User: How does a helical minibinder grip a surface where acidic side chains lie beside aromatic rings and prolines? The target is the putative mutator protein MutT4 from Lactobacillaceae.

Target sequence: MATGYIGDIRRLVGHMPLILNTAGGILLNDKKQVLLNLRTDTHNWSLPGGYMEFGETFAQTCVREYKEDSGVDVEIVRPLKLFDEGIFTYPNGDKVQNVTQLFLVKKVGGGLLSAETDETIELDYFDFDQLPPLLNQQTEDMLAFAKDNV

Starting design: SIEERMAYMKRREKELNKLMRAIRRNTEDQKTKVAVSYFGYAVHLILVALASSDDPNWEEKLEKVIEEAKKVLKAMLEEVLRKKAAAQ

Predicted complex (target, then binder):
Amino acid sequence: MATGYIGDIRRLVGHMPLILNTAGGILLNDKKQVLLNLRTDTHNWSLPGGYMEFGETFAQTCVREYKEDSGVDVEIVRPLKLFDEGIFTYPNGDKVQNVTQLFLVKKVGGGLLSAETDETIELDYFDFDQLPPLLNQQTEDMLAFAKDNV
Amino acid sequence: SIEERMAYMKRREKELNKLMRAIRRNTEDQKTKVAVSYFGYAVHLILVALASSDDPNWEEKLEKVIEEAKKVLKAMLEEVLRKKAAAQ
């Protein structure tokens, strides 16, 4: 269900292009492989994360969205980089420019979702050198940056 | 409508998603994980193209693609499970 700030804005503006803030996180396992999620809408892979709600910081967004997308409770280790050039067209035709804060995160609880949800088909870890088909250029850029900085 | 076709396609695709999940959960081989991920994405794009086409036989063709994809994924799953059993 589309609720909260982003849902309210879309109901008011329809399909008009938006500039939205997002956060995503790099979570590594013991083999230094990165967690990705397979999206229901695009059927390709991205970093767990999502859009900032009114009243949140980027860090709060990252933690909340990580739990929603993956089932994992995370803490922020450090910010990695802000990515502000991402323009994405969703399957329904909506256009957004994503201003994304990428974080390095660590697991502090929870566990990977075992079944498909409305937003995530699957979660898995991948080597930085052997990545599946990715959501968009911003996701590719974030993973390339992370490979050299984590 | 196109919306109804897309809903139908997504329901049918869930069977493939379950098989791909089973493959990934039963192997640590990264080449296999990446290969099944690209296979799934390629199949998805074909299904979308069929469901959104003017082809009067789109549904029959979509079902054939689903069935062929299931055969491929089941064979991959069997091989993954065989390797897992041999390693234990």

Advisor: It has to pair charges while fitting against nonpolar surfaces. The binder's first helix runs from target H43 to the acidic E116 and E122, while its second crosses target W45 and the stretch from D124 to P133. All structures and outcomes here are model predictions, unverified by experiment. Each design is made from the incumbent, the best so far, beginning with this sequence.

User: Does R25V/Y41V weaken or strengthen the association with the target?

Advisor: It is predicted to weaken it greatly. Binder V25 gives up arginine's salt bridge to target E122 and hydrogen bond to the S114 backbone. Binder Y41 lies against target H43, N44 and P133, whereas valine reaches only P133, and binder E13 and N17 lose their hydrogen bonds to H43. The missing ring may loosen that patch.

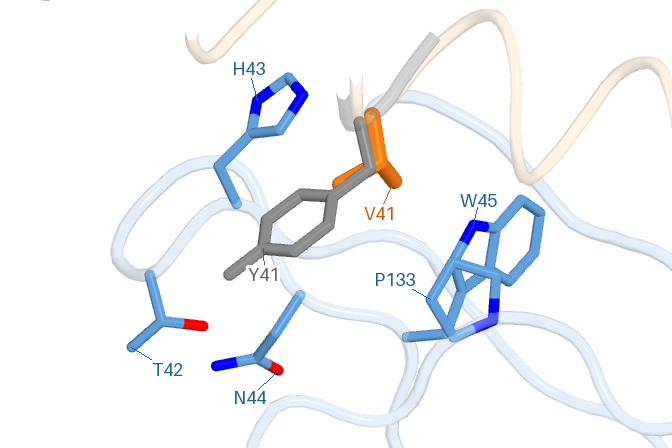
Y41V near target H43, N44 and P133, with the old side chain gray, the new one orange and target residues blue. Only one of the repeated predictions is pictured each time, with dashes for its possible hydrogen bonds; the text follows the consensus of the predictions, so the two can differ.

User: Does R25L/K33D/Y38F leave binding intact?

Advisor: No, predicted binding is severely impaired. The binder cannot be placed reliably, so its new contacts are unknown. Binder R25 and K33 normally pair with target E122 and D124, and replacing them with a leucine and an acid plausibly suits this acidic surface poorly.

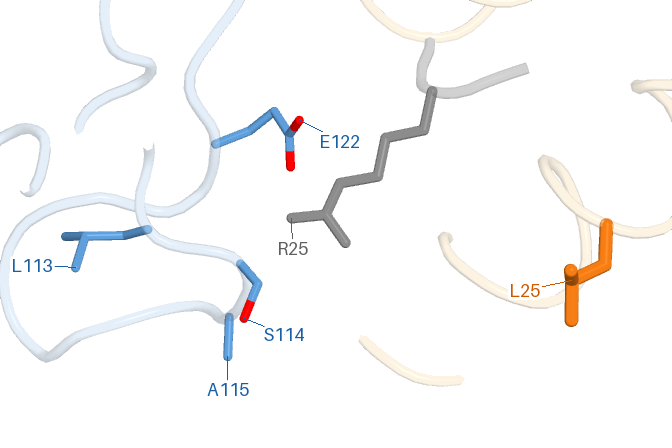
R25L laid onto the incumbent's pose, near target S114 and E122.

User: Classify R21M/Y38H/Y41M as affinity-enhancing, affinity-reducing or neutral.

Advisor: Affinity-reducing, as modelled. Binder M21 still touches target E122 but lacks arginine's salt bridges to E116 and E122 and its bond to the I121 backbone. Binder H38 and M41 keep only target P133, letting go of P132, H43 and N44. Binder R24 takes over from R25 in pairing with target E122, apparently without making up the difference.

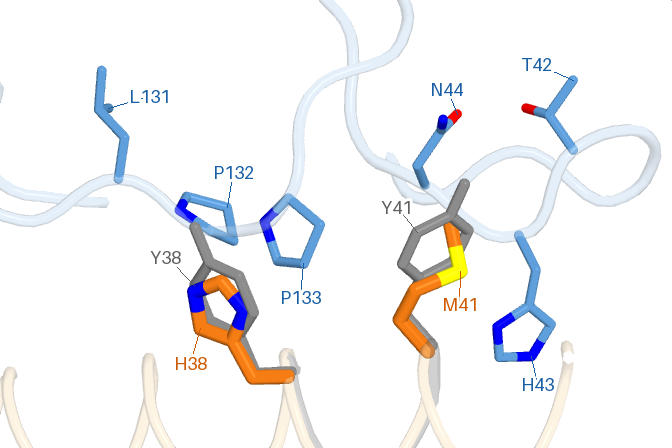
Y41M and Y38H near target H43, N44, P132 and P133.

User: If N17H/R25Q/V34F were built, would it beat the incumbent?

Advisor: Probably not; it is predicted to fall far short. Binder H17 adds a hydrogen bond to target E116, but binder Q25 disengages. Binder V34 nestles against target F126, Q130 and L131, while phenylalanine meets only Q130, suggesting that the ring is too large for that niche.

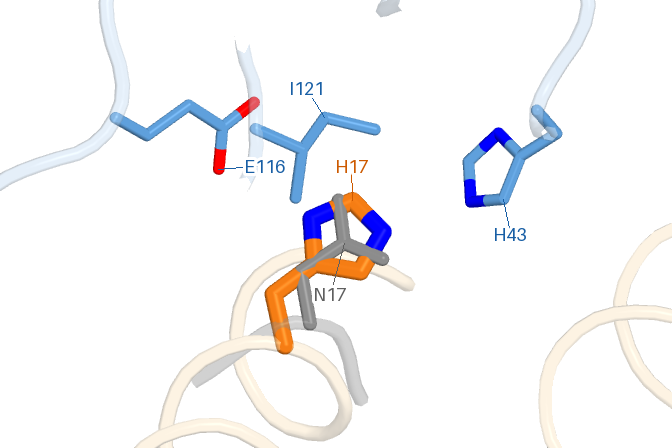
N17H near target H43, E116 and I121.

User: If we introduce K14P/Q30R/K33R, should we expect improvement?

Advisor: No, expect a steep decline. Binder R30 trades glutamine's hydrogen bond to the target D127 backbone for one to target Q33, while binder R33 keeps the salt bridge to target D124. Binder K14 only grazes target E116, but proline lacks the backbone NH that a helix needs and may distort the first helix.

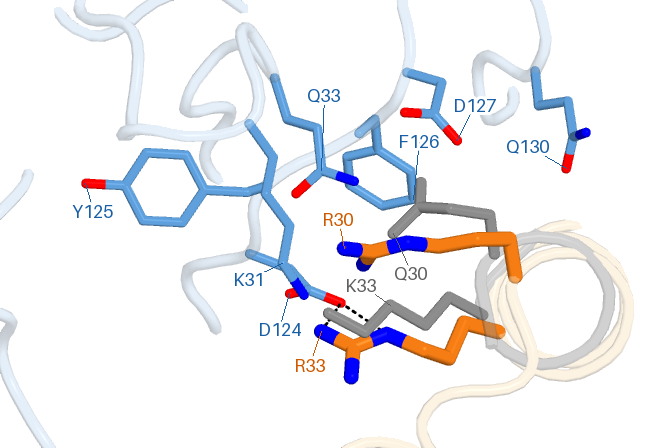
Q30R and K33R near target Q33, D124 and D127.

User: Does Y38R/L45E/V72T weaken or strengthen the association?

Advisor: Neither, by prediction, so the starting design stays. Binder R38 retains tyrosine's contact with target P133 but not P132, and binder N17 gains a hydrogen bond to target E116. Binder positions 45 and 72 make no lasting target contact before or after. A ring at position 38 thus appears dispensable here.

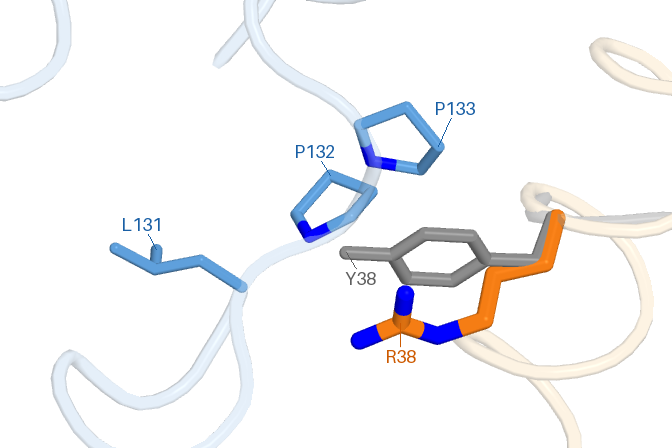
Y38R near target L131, P132 and P133.

User: Does K14H/N17Y/Q30W leave binding intact?

Advisor: No, computed binding suffers badly, and no trustworthy arrangement of the complex emerges. In the incumbent, binder N17 hydrogen-bonds to target H43, and binder Q30 to the target D127 backbone. Bulky rings may not fit these polar sites, but there are no new contacts to check that against.

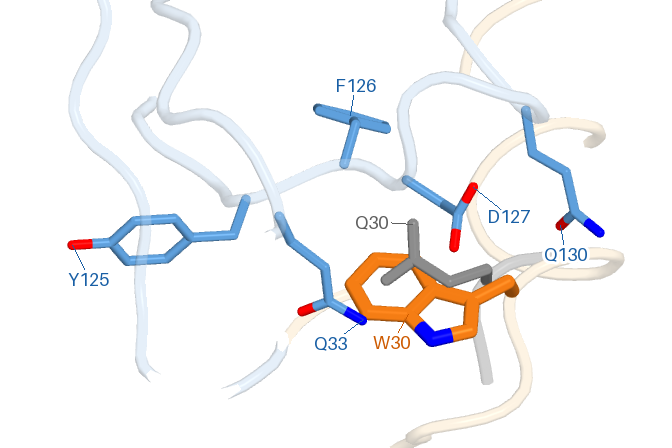
Q30W near target F126, D127 and Q130.

User: Is N17I/V34I affinity-enhancing, affinity-reducing or neutral?

Advisor: Strongly affinity-reducing, in the prediction. Binder I17 stays against target I121 but cannot make asparagine's hydrogen bond to H43, and binder E13 loses H43 too. Binder I34 keeps valine's neighbours and adds target P132. The visible losses centre on target H43, although crowding by I34 could also contribute.

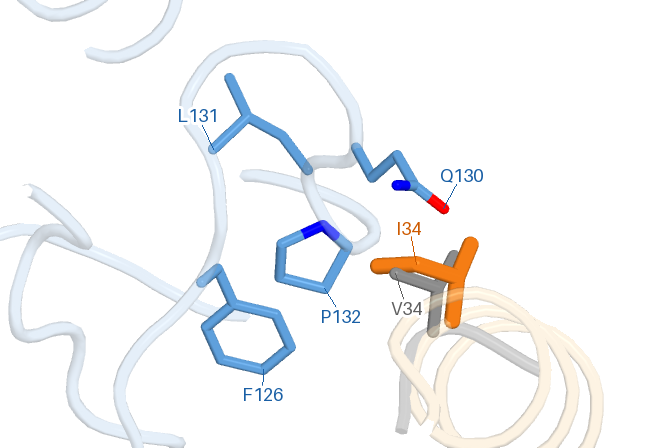
V34I near target F126, Q130, L131 and P132.

User: Would K33R/S37D outdo the incumbent at binding?

Advisor: Probably not; it is expected to fall short. Binder R33 preserves the salt bridge to target D124. Binder D37 touches target W45, as serine does, and also P132 and P133. Holding a carboxylate among these nonpolar rings probably costs more in lost hydration than the contact repays. Binder Q30 also loses its bond to the target D127 backbone.

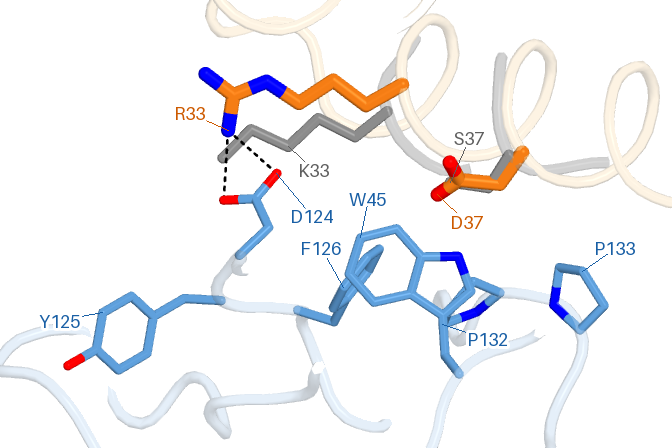
S37D and K33R near target W45, D124, P132 and P133.

User: Should we expect M20R/Y38A to improve the binder?

Advisor: No, expect a decline. Binder R20 hydrogen-bonds to target H43, which methionine only brushes, while binder A38 keeps target P133 and loses P132. Arginine at 38 also loses P132 without an overall penalty, so alanine may simply be too small, or the cost may lie with M20R.

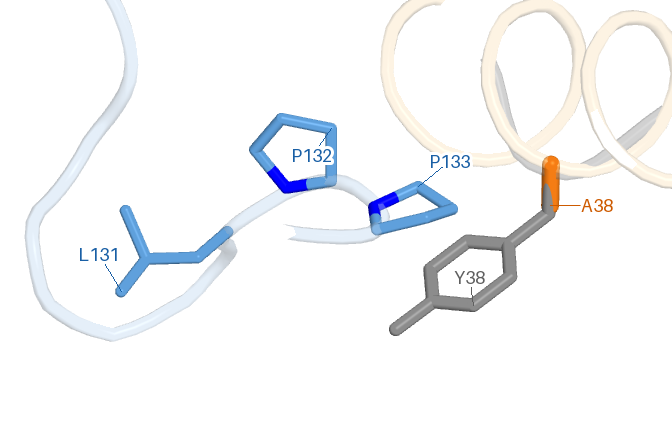
Y38A near target L131, P132 and P133.

User: Does E13N/S37M/Y38I loosen or tighten the association?

Advisor: It loosens it greatly, as modelled. Binder N13 loses glutamate's hydrogen bond to target H43. Binder M37 extends beyond target W45 to F126 and P132, but binder I38 leaves the prolines altogether. Target E122 also switches from binder R21 and R25 to R24, so the larger residue at 37 may be shifting the binder.

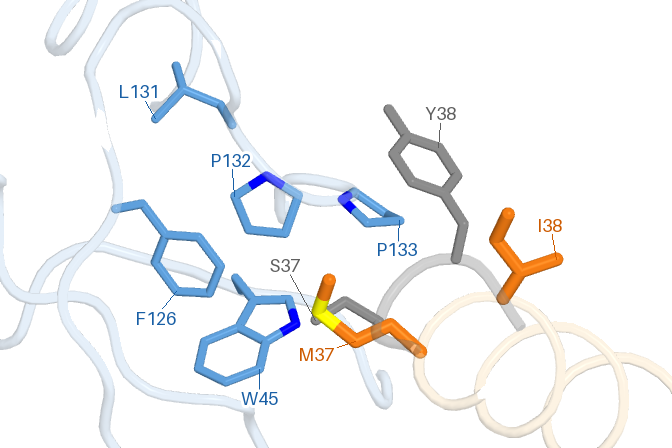
S37M and Y38I near target W45, F126, P132 and P133.

User: Does binding survive E13Q/R24M/K33R?

Advisor: Yes, predicted binding is essentially untouched, and the starting design remains the incumbent. Binder Q13 and R33 preserve the contacts with target H43 and D124, respectively. Binder M24 spreads from target W45 onto D124 and F126, perhaps offsetting binder R21's lost bonds to target I121 and E122.

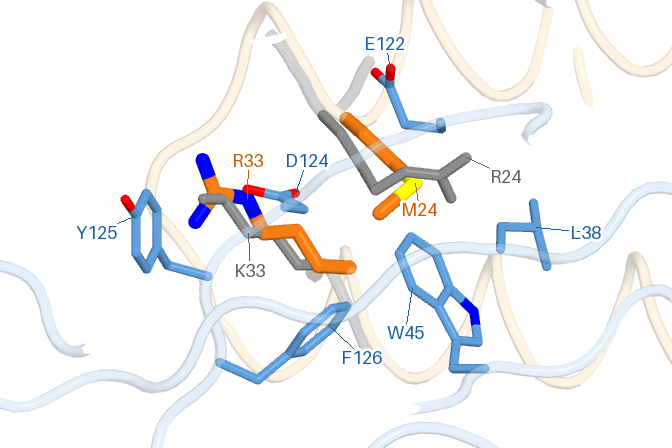
R24M and K33R near target W45, D124 and F126.

User: How would you classify the effect of R25K/Q30N on affinity?

Advisor: Affinity-enhancing, by prediction, and this design becomes the incumbent. Binder N30 keeps glutamine's hydrogen bond to the target D127 backbone and adds one to Q130. Binder K25 drops arginine's contacts, and target E122 now pairs with binder R24 instead of R21 and R25. Binder K33 gains a bond to the target Y125 backbone and contact with F126. The shorter amide may seat the second helix more closely, though neither mutation is tested alone.

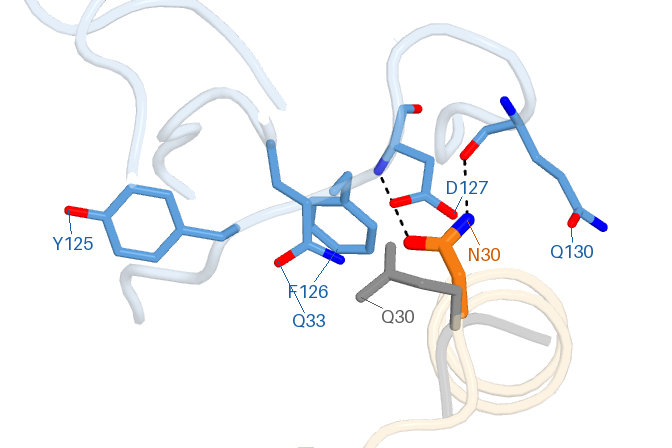
Q30N near target F126, D127 and Q130.

User: Built on that design, would K33Q/V34N/H44D bind better?

Advisor: Probably not; it is predicted to fall far short, with no dependable placement on the target. The mutations remove binder K33's charge beside target D124, make binder V34 polar beside target F126 and L131, and replace binder H44's ring against target H43 with an acid. Any of these could be responsible.

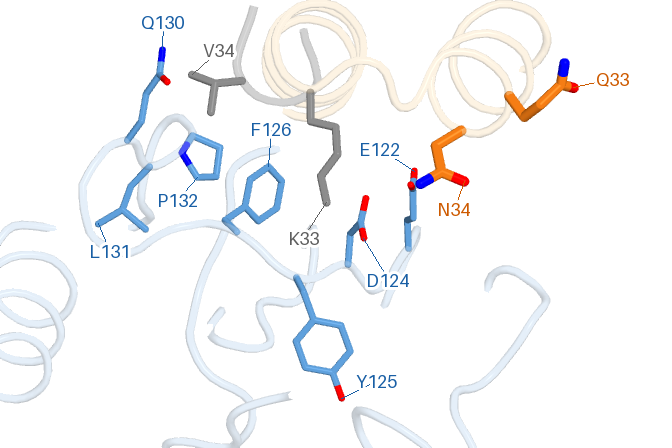
V34N and K33Q laid onto the incumbent's pose, near target D124, F126 and L131.

User: If we introduce K10R/E28H/K31R, should the binder improve?

Advisor: No, expect no meaningful change, so the incumbent stands. Binder position 10 remains at the fringe, near target T40. Binder H28 loses glutamate's salt bridge to target K31, and the binder's own residue 31 now only skims target Q130. These contacts seem to contribute little.

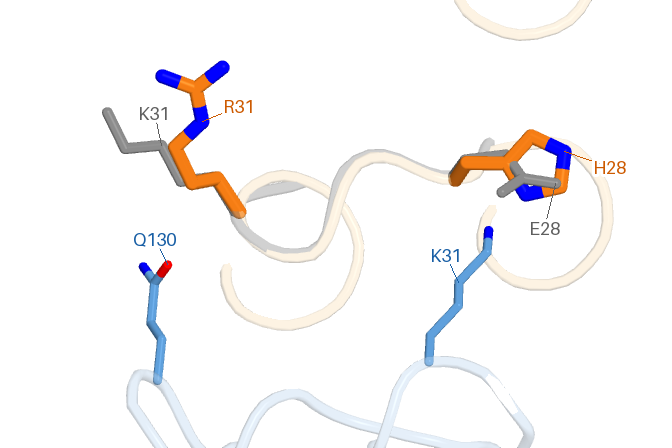
Binder mutations E28H and K31R near target K31 and Q130.

User: Does M20E/K31Q/E59K weaken or strengthen the association?

Advisor: It is predicted to strengthen it, making this the new incumbent. Binder E20 brushes target H43, as methionine does, and also E122. Binder Q31 rests against target Q130 like the lysine before it, and binder position 59 stays out of contact. Binder N17 even loses its hydrogen bond to target H43. The contacts do not explain the gain.

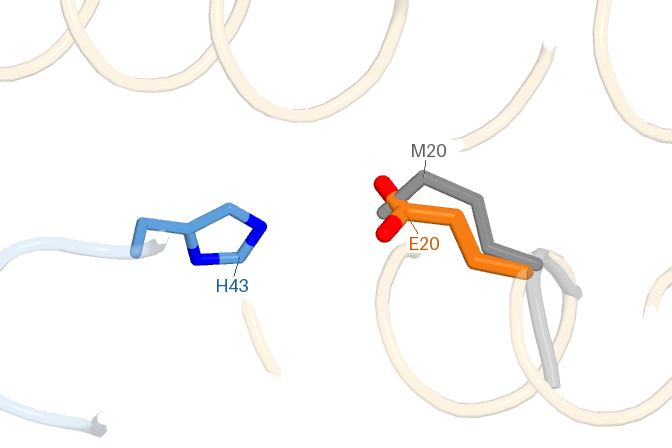
M20E near target H43.

User: Which design is best overall?

Advisor: The one carrying M20E/R25K/Q30N/K31Q/E59K. It is predicted to bind better than the start, and its interface is modelled with confidence.

Final design: SIEERMAYMKRREKELNKLERAIRKNTEDNQTKVAVSYFGYAVHLILVALASSDDPNWKEKLEKVIEEAKKVLKAMLEEVLRKKAAAQ

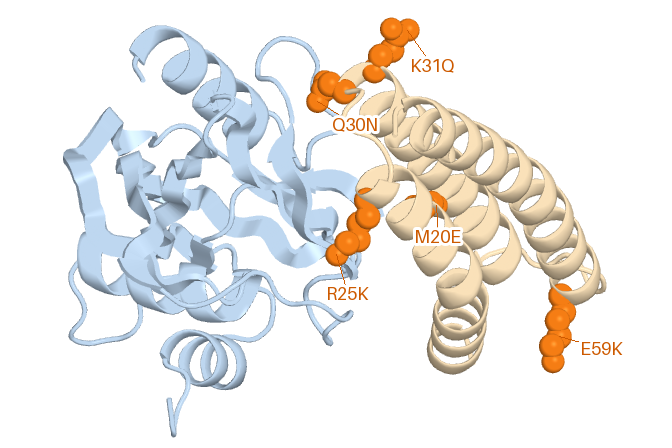
The final complex, with the target pale blue, the binder pale orange and side chains that differ from the start as orange spheres.

User: What does this target want from a binder?

Advisor: The predictions favor a snug second helix flanked by polar contacts, although the mutations come in groups, so each preference is an inference. They favor a compact valine at binder position 34 against target F126, Q130 and L131, a small serine at 37 against target W45, and tyrosine at 41 across target H43, N44 and P133. Binder position 38 seems to suit a long side chain, tyrosine or arginine, beside target P133.

Around that core, they favor binder N30 bonding to the target backbone at D127, and positive charges at binder positions 21, 24 and 33 facing target E122 and D124, though methionine is tolerated at 24. Every design that loses the positive charge at binder position 25 does far worse, even though lysine there makes no lasting contact. Near target H43 and I121, they favor keeping binder N17 and H44, with glutamate or glutamine at 13.

The predictions argue against extra bulk at binder positions 17, 30, 34 and 37, acids at 33, 37 and 44, loss of the ring at 41, and proline within the first helix. Added contacts alone do not signal better predicted binding.